Mutating a minibinder against the Kocuria rosea terminase

The target was a terminase from Kocuria rosea, or possibly one domain of that protein. Its binding site consisted of several helical segments and adjoining loops, with hydrophobic side chains lying among charged ones.

Target sequence: MPELKDAAQETAHEKRRAPRGLGDDGRKLWSSIVKDFELTESEAVILEEAARCRDRIKQLRTVVDAEGVTVMSPQGVKAHPALVEERNQRKLVGQLLASMRLPDLEDEQGTNSRGFYRPRAV

The starting design was a minibinder of 93 residues in four helices: SEELKQLLKAAALIVAAAYAFGLIDEKTFEELMEFLRGAAKEPPSEEERKLWDEFSRLMDELKDASPEERIELYKKMLEVLKKIAEIRKRRRQ

The two are predicted to dock like this:
Amino acid sequence: MPELKDAAQETAHEKRRAPRGLGDDGRKLWSSIVKDFELTESEAVILEEAARCRDRIKQLRTVVDAEGVTVMSPQGVKAHPALVEERNQRKLVGQLLASMRLPDLEDEQGTNSRGFYRPRAV
Amino acid sequence: SEELKQLLKAAALIVAAAYAFGLIDEKTFEELMEFLRGAAKEPPSEEERKLWDEFSRLMDELKDASPEERIELYKKMLEVLKKIAEIRKRRRQ
């Protein structure tokens, strides 16, 4: 929903707004970064996913704390589904880390175009 | 400089993702973020600069790393950041 383009130019140094729906842990993580750093759009997407993962992990951990690490099923005692989902959330963050490309400090030359270029042999 | 700002931002994103992934706890996350904030305002010592050079070399390795190699590189980069933060923490005494 990019209907706020006109408002985004109000102050060039204004910090990015937190994504909607962040809980305490997610907002804390988000604010800790954007307080001191201006993010590109791709960097903000990564940070948002990390923040949402923190909130989900906290929610899942709260459920486990209240219900214990196991549940009864028709097949007997099993690990609580929230533990399984917590592990999946941590895997998602790991995949985001593995996919992250850091800023190219030499961006004046090879990555300014939208196209792919074959590397030069030097 | 612009290069230092980008390096510190990359470090902050790695720290944030590491915390979200569970590689570091909240206390360590807050300590590292405080360290990065200070590094943006105070120039590094010669010892710290050598470690930032190592961090930068690890960053360059990420460009061609496989997903499995990136995870290990991020862990090494976190170790370097912890060393720099420890040096700076001791000098505040």

Every structure and outcome below came from computation, and none was tested by experiment. Each variant was built on the best design so far, called the baseline, and compared with it. Target residues are always marked as such, and all others belong to the binder.

1. Our calculations indicated that A10P was neutral toward complex formation. A10, in helix 1, had packed against target L102, whereas the proline only grazed target P103. Proline usually strains a helix, so the contacts did not explain this tolerance. The starting design remained the baseline.

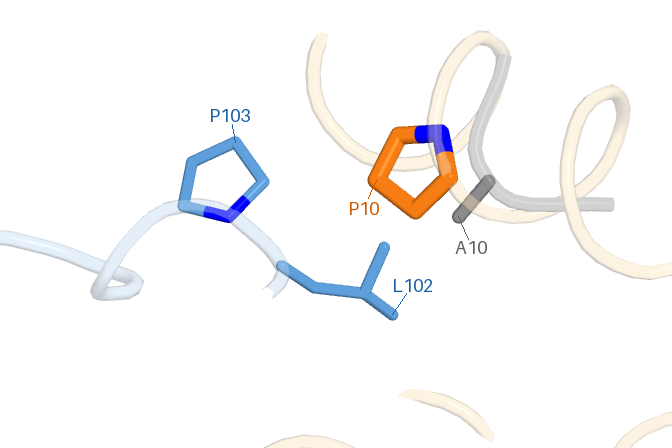
A10P near target L102 and P103, with the old side chain gray, the new one orange and target residues blue, as in all the close-ups. The close-ups each come from a single predicted structure, whose polar contacts are dashed; only those that persist from model to model count as bonds in the text.

2. For A20F with F21M, the predicted effect on binding was unfavorable. In helix 1, F20 kept the alanine's contacts with target A50, R54 and V93, reached target L29 and made a backbone hydrogen bond to target R90. However, F21 had lain against target R90, K91, V93 and G94, and methionine merely brushed the first of these. The binder shifted, and K9 lost target L39. Extra bulk at 20 may have displaced the helix, but the mutations were not tested separately. Both were dropped.

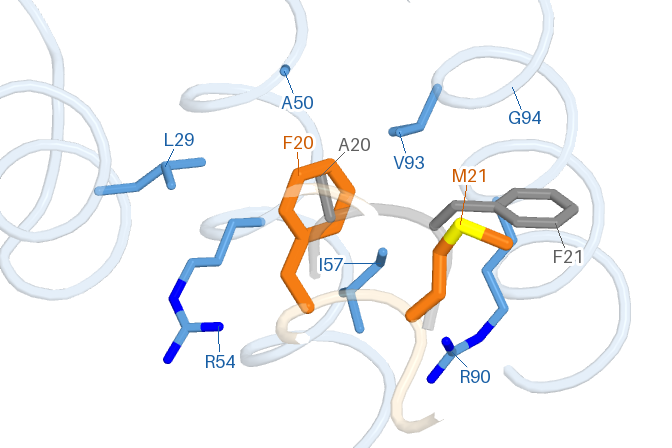
A20F and F21M among target L29, A50, R54, R90, V93 and G94.

3. The A17F, Y19E variant was predicted to bind far less avidly than the baseline and was discarded. A17 had rested on target L97 and Y19 on target R54, but the variant could not be placed reliably on the target. Phenylalanine may have been too large for the alanine's space, or glutamate a poor substitute for a ring lying against arginine.

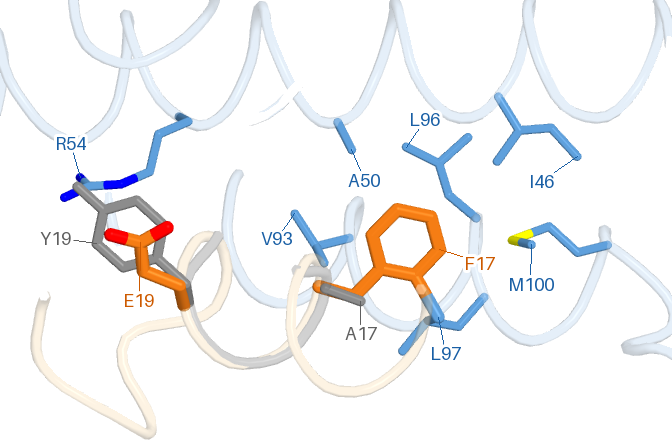
A17F and Y19E with target residues including A50, R54, V93 and L97.

4. The calculations found that E26Q neither favored nor disfavored the complex. E26, in helix 2, had formed a salt bridge with target K28, while the uncharged glutamine made only glancing contact with target D25 and K28. The bridge therefore seemed to contribute little, as is common for exposed ion pairs. The baseline kept E26.

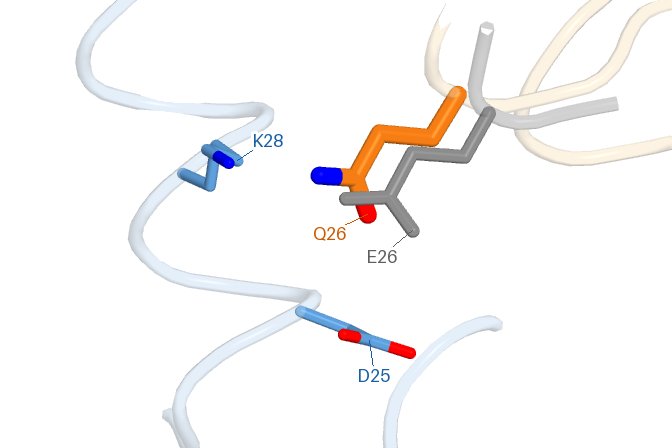
E26Q beside target D25 and K28.

5. Together, A16P, E26D and R70K had a strongly unfavorable predicted effect and were rejected. A16 had packed on target I33, E26 had paired with target K28, and R70, in helix 4, had packed on target A98 and hydrogen-bonded to its backbone. No dependable binding pose emerged. Proline in the middle of helix 1 was a plausible cause, since it cannot donate a helical hydrogen bond, although the two conservative mutations could have contributed.

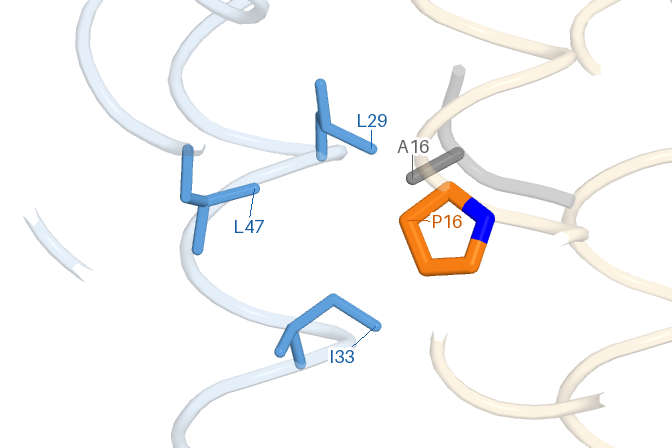
A16P near target L29, I33 and L47.

6. The F21E, L62F variant was expected to bind more avidly than the baseline. E21 gave up most of the phenylalanine's contacts but still packed on target R90, whose charge it complemented, and gained a backbone hydrogen bond to it. In helix 3, L62 had touched target L102, whereas F62 lay across target G94, L97 and A98, where small side chains plausibly left room for a ring.

The binder shifted, bringing A10 onto target M100, L13 onto target L47 and I14 onto target L97. Meanwhile L8, K9 and R70 lost their packing on target F37, L39 and A98, respectively. The gain may have come from this reseating and could not be assigned to either mutation alone. The pair was carried forward as the new baseline.

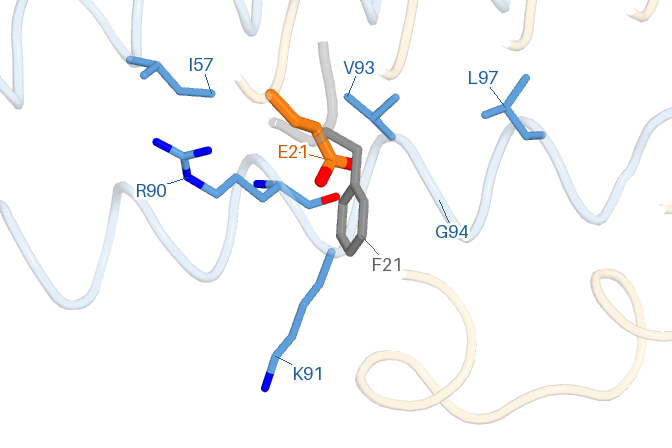
F21E with target residues including R90, K91, V93 and G94.

7. Our calculations indicated that R37N strongly disfavored complex formation. R37, in helix 2, had packed against target D36 and formed a salt bridge with it, despite the like charge of target K35 nearby. With asparagine, the modelling settled on no trustworthy pose. This single mutation suggested that arginine's reach, its charge or both mattered here, and R37 stayed.

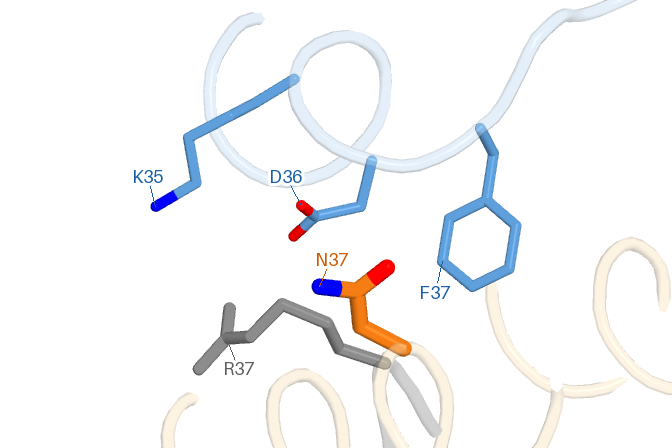
R37N near target K35, D36 and F37, with the variant laid onto the earlier design's pose.

8. The computed effect of A12M, A16W and F62H was unfavorable for binding. M12 added target D36 to the alanine's contact with target F37. W16 kept target L29, traded target I33 for K28 and S32, and hydrogen-bonded to that serine. H62 left the patch around target L97 and scarcely reached target L102. As the binder shifted, L13 and A20 gained contacts, but Q6 lost target P103, and K9 lost its packing on target E43 and its hydrogen bond to the backbone of target E38. The new contacts apparently did not repay these losses, and the baseline stood.

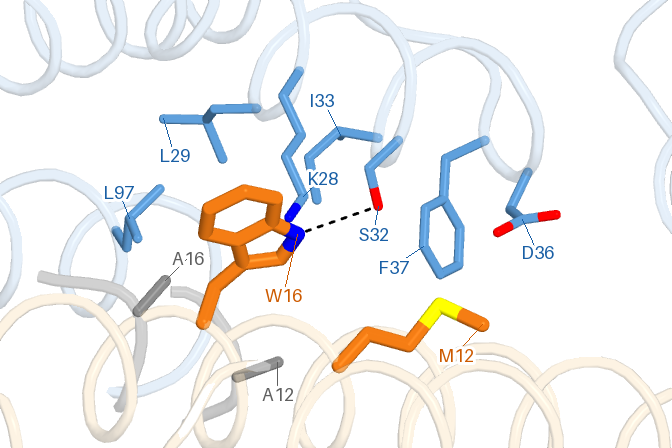
A16W and A12M against target K28, L29, S32, I33, D36 and F37.

9. The F62Q, R70W variant was predicted to bind less avidly than the baseline. W70 spread over target G94, Q95 and A98, where arginine had packed only on the glycine. Q62, however, made no lasting contact in place of the ring's packing on target G94, L97 and A98. The pose moved, separating A10 from target M100 and I14 from target L97. A ring at 70 seemingly could not replace the one at 62, and neither mutation was kept.

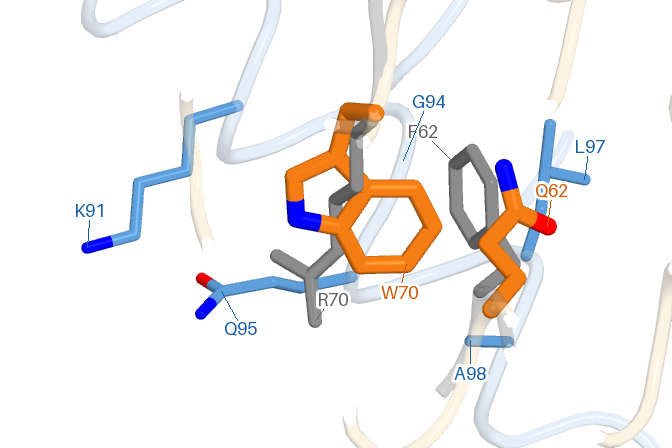
R70W and F62Q near target G94, Q95, L97 and A98.

10. In the calculations, L13N with E21P and F62W heavily disfavored the complex. L13 had packed on target E43, L47 and M100, but the binder now adopted a different pose, with N13 and W62 both on target L102. P21 kept the backbone hydrogen bond to target R90 and packed on target V93 instead. Putting a polar side chain at the hydrophobic center of the interface may have undone the arrangement, though the proline or the larger ring could also have done so. The variant was set aside.

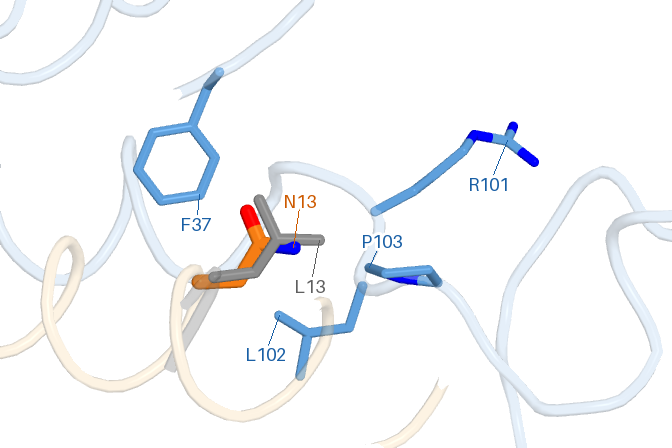
L13N near target F37, R101, L102 and P103, with the old binder laid onto the new pose.

11. For K9D with P67K, the predicted effect was highly unfavorable. K9 had packed on target F37 and E43, hydrogen-bonded to the backbone of target E38 and formed a salt bridge with target E43. P67, in helix 4, had touched target K91. The variant gave no credible pose, perhaps because each mutation put a charge beside a like one on the target. The baseline was unchanged.

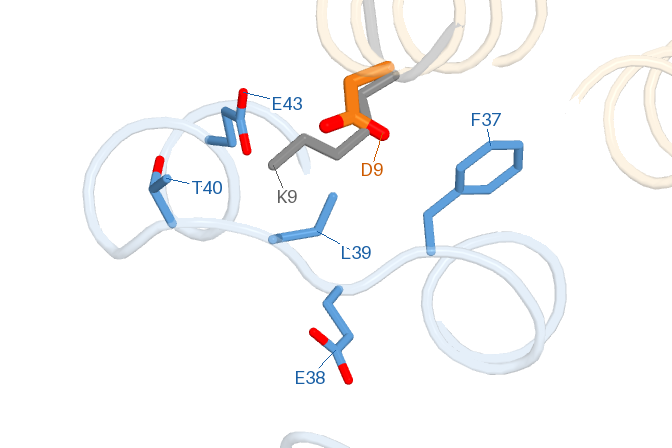
K9D near target F37, E38, L39 and E43, with the variant laid onto the earlier design's pose.

12. The M59F variant was expected to bind the target more avidly than the baseline. M59, in helix 3, had packed only on target L102, while phenylalanine covered target L97, M100 and L102. Nearby, I14 moved from target L97 to target M100. The broad, rigid ring probably filled this hydrophobic patch better than the slender methionine had. As the only mutation, M59F earned the credit, and it entered the baseline.

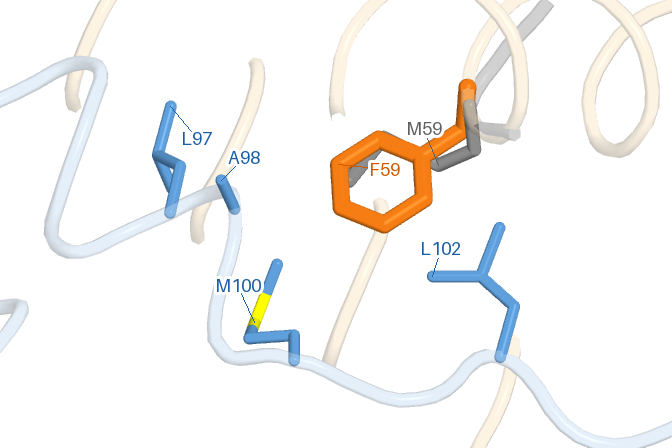
M59F against target L97, A98, M100 and L102, with the old binder laid onto the new pose.

13. Our calculations indicated that L4F greatly disfavored complex formation. L4, near the start of helix 1, had packed on target L105. Phenylalanine found no stable contact, and L7 lost its hold on the same target leucine. The ring probably fitted poorly into this small cluster of leucines, so hydrophobicity alone was not enough. L4 was retained.

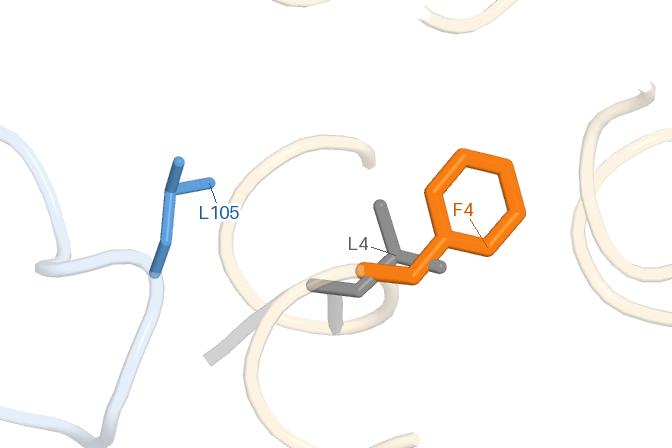
L4F beside target L105.

14. The combined effect of E3D, E30Q and F55Y was computed to be favorable for binding. D3 packed on target P103 and Y55 on target L102, just as their predecessors had. Q30, in helix 2, lightly touched target S32, where glutamate had made no regular contact. Q6 gained a hydrogen bond to target E43, and A10 lost target L102. These small changes did not clearly explain the gain or single out a mutation. All three joined the baseline.

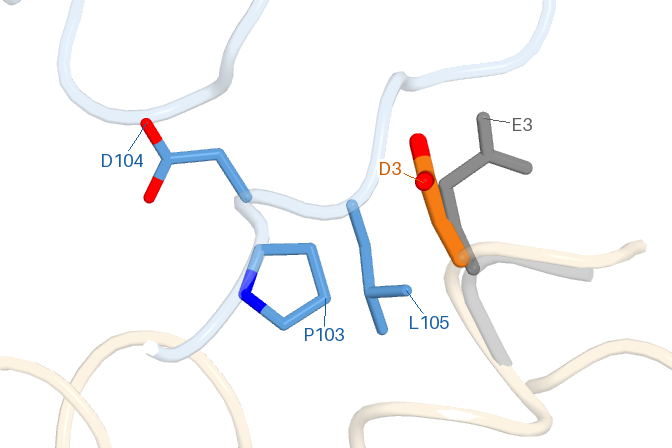
E3D near target P103, D104 and L105.

15. The K9H, F62Y variant was predicted to bind much less avidly than the baseline. H9 still packed on target F37, L39 and E43, but a hydrogen bond to that glutamate replaced both the lysine's salt bridge and its bond to the backbone of target E38. Y62 kept target L97 but lost target G94, and Q6 lost its bond to target E43. A short, mostly uncharged histidine probably suited this acidic corner poorly, though the tyrosine hydroxyl may also have interfered. Both mutations were dropped.

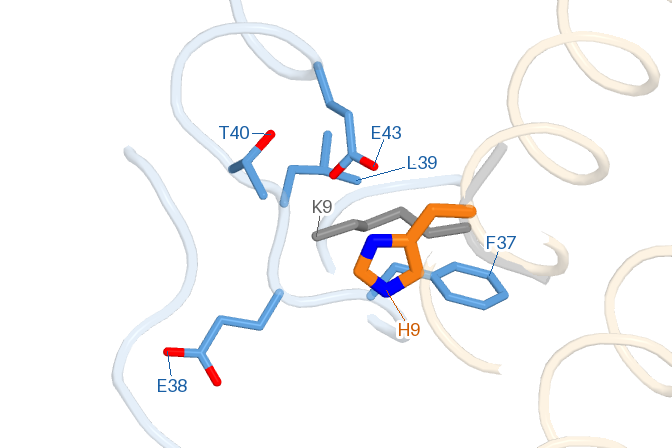
K9H beside target F37, E38, L39, T40 and E43.

16. By our calculations, A20P with E21L and R57E strongly disfavored the complex. P20 kept target R54 but exchanged target A50 for L29. L21 preserved the contacts with target R90 and added target V93, while position 57, in helix 3, stayed off the target with either side chain. F62 slid from target G94 toward A98, F29 lost target I33, and Y19 lost its backbone hydrogen bond to target R54. Proline may have distorted the end of helix 1, but its effect was not isolated. The baseline stood.

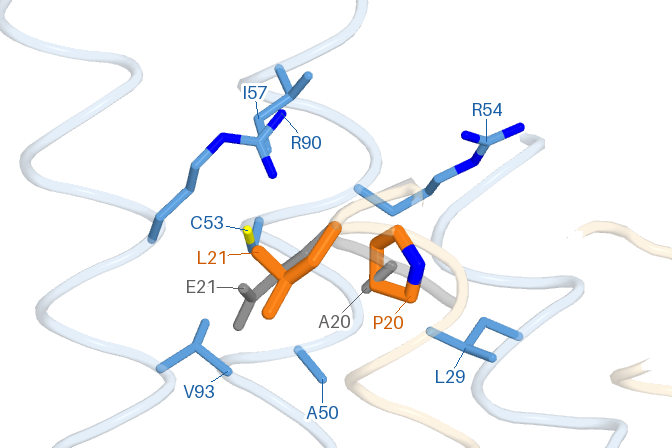
A20P and E21L among target L29, A50, R54, R90 and V93.

17. The predicted effect of R70A was unfavorable for binding. The arginine had packed on target G94, and alanine no longer held any contact with the target. F62 gained target A98, apparently without making up the loss. A long side chain seemed useful for reaching the target from helix 4, so R70 stayed.

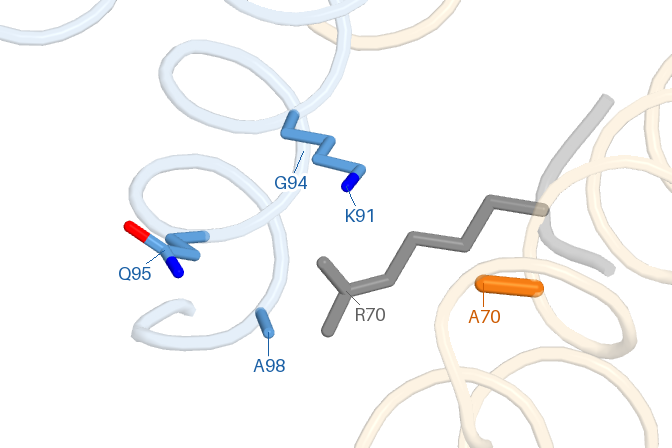
R70A near target K91, G94, Q95 and A98.

18. The D60S variant was expected to bind about as well as the baseline. Neither aspartate nor serine at this helix 3 position made a persistent contact with the target. K63 gained a hydrogen bond to the backbone of target M100, with no evident benefit. The mutation was not adopted.

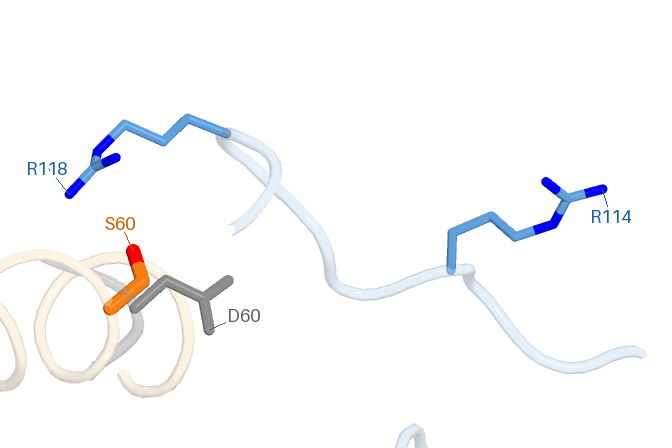
D60S with target R114 and R118.

The best design overall was variant 14, which carried E3D, F21E, E30Q, F55Y, M59F and L62F. Its interface was modelled with confidence, and it was predicted to bind far better than the starting design.

Final sequence: SEDLKQLLKAAALIVAAAYAEGLIDEKTFQELMEFLRGAAKEPPSEEERKLWDEYSRLFDEFKDASPEERIELYKKMLEVLKKIAEIRKRRRQ

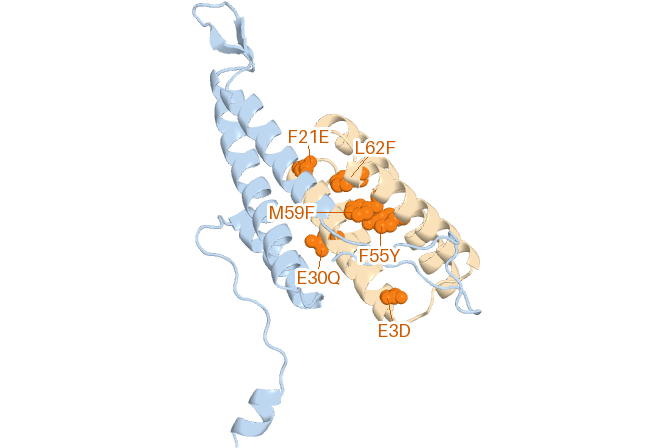
The final complex, with the target pale blue, the binder pale orange and the side chains that differ from the start shown as orange spheres.

For this target, the predictions favored a hydrophobic center held by helices 1 and 3. F59 covered target L97, M100 and L102, F62 lay on target G94 and L97, and L13 met target L47 and M100. Variants with histidine, glutamine, tryptophan or tyrosine at 62 all fared worse, though always alongside other mutations. At the edge, target L105 was better served by leucine than phenylalanine at position 4.

Around this center, the predictions favored long, positive side chains: K9 at target E43 and the backbone of target E38, R37 at target D36, and R70 reaching target G94. E21 beside target R90 arrived together with F62, while positions 26 and 60 tolerated loss of their charge. The predictions argued against shortening the three basic residues. More tentatively, since those mutations came in groups, they also argued against enlarging the alanines at 12, 16, 17 and 20, making position 13 polar, or placing proline at 16, 20 or 21.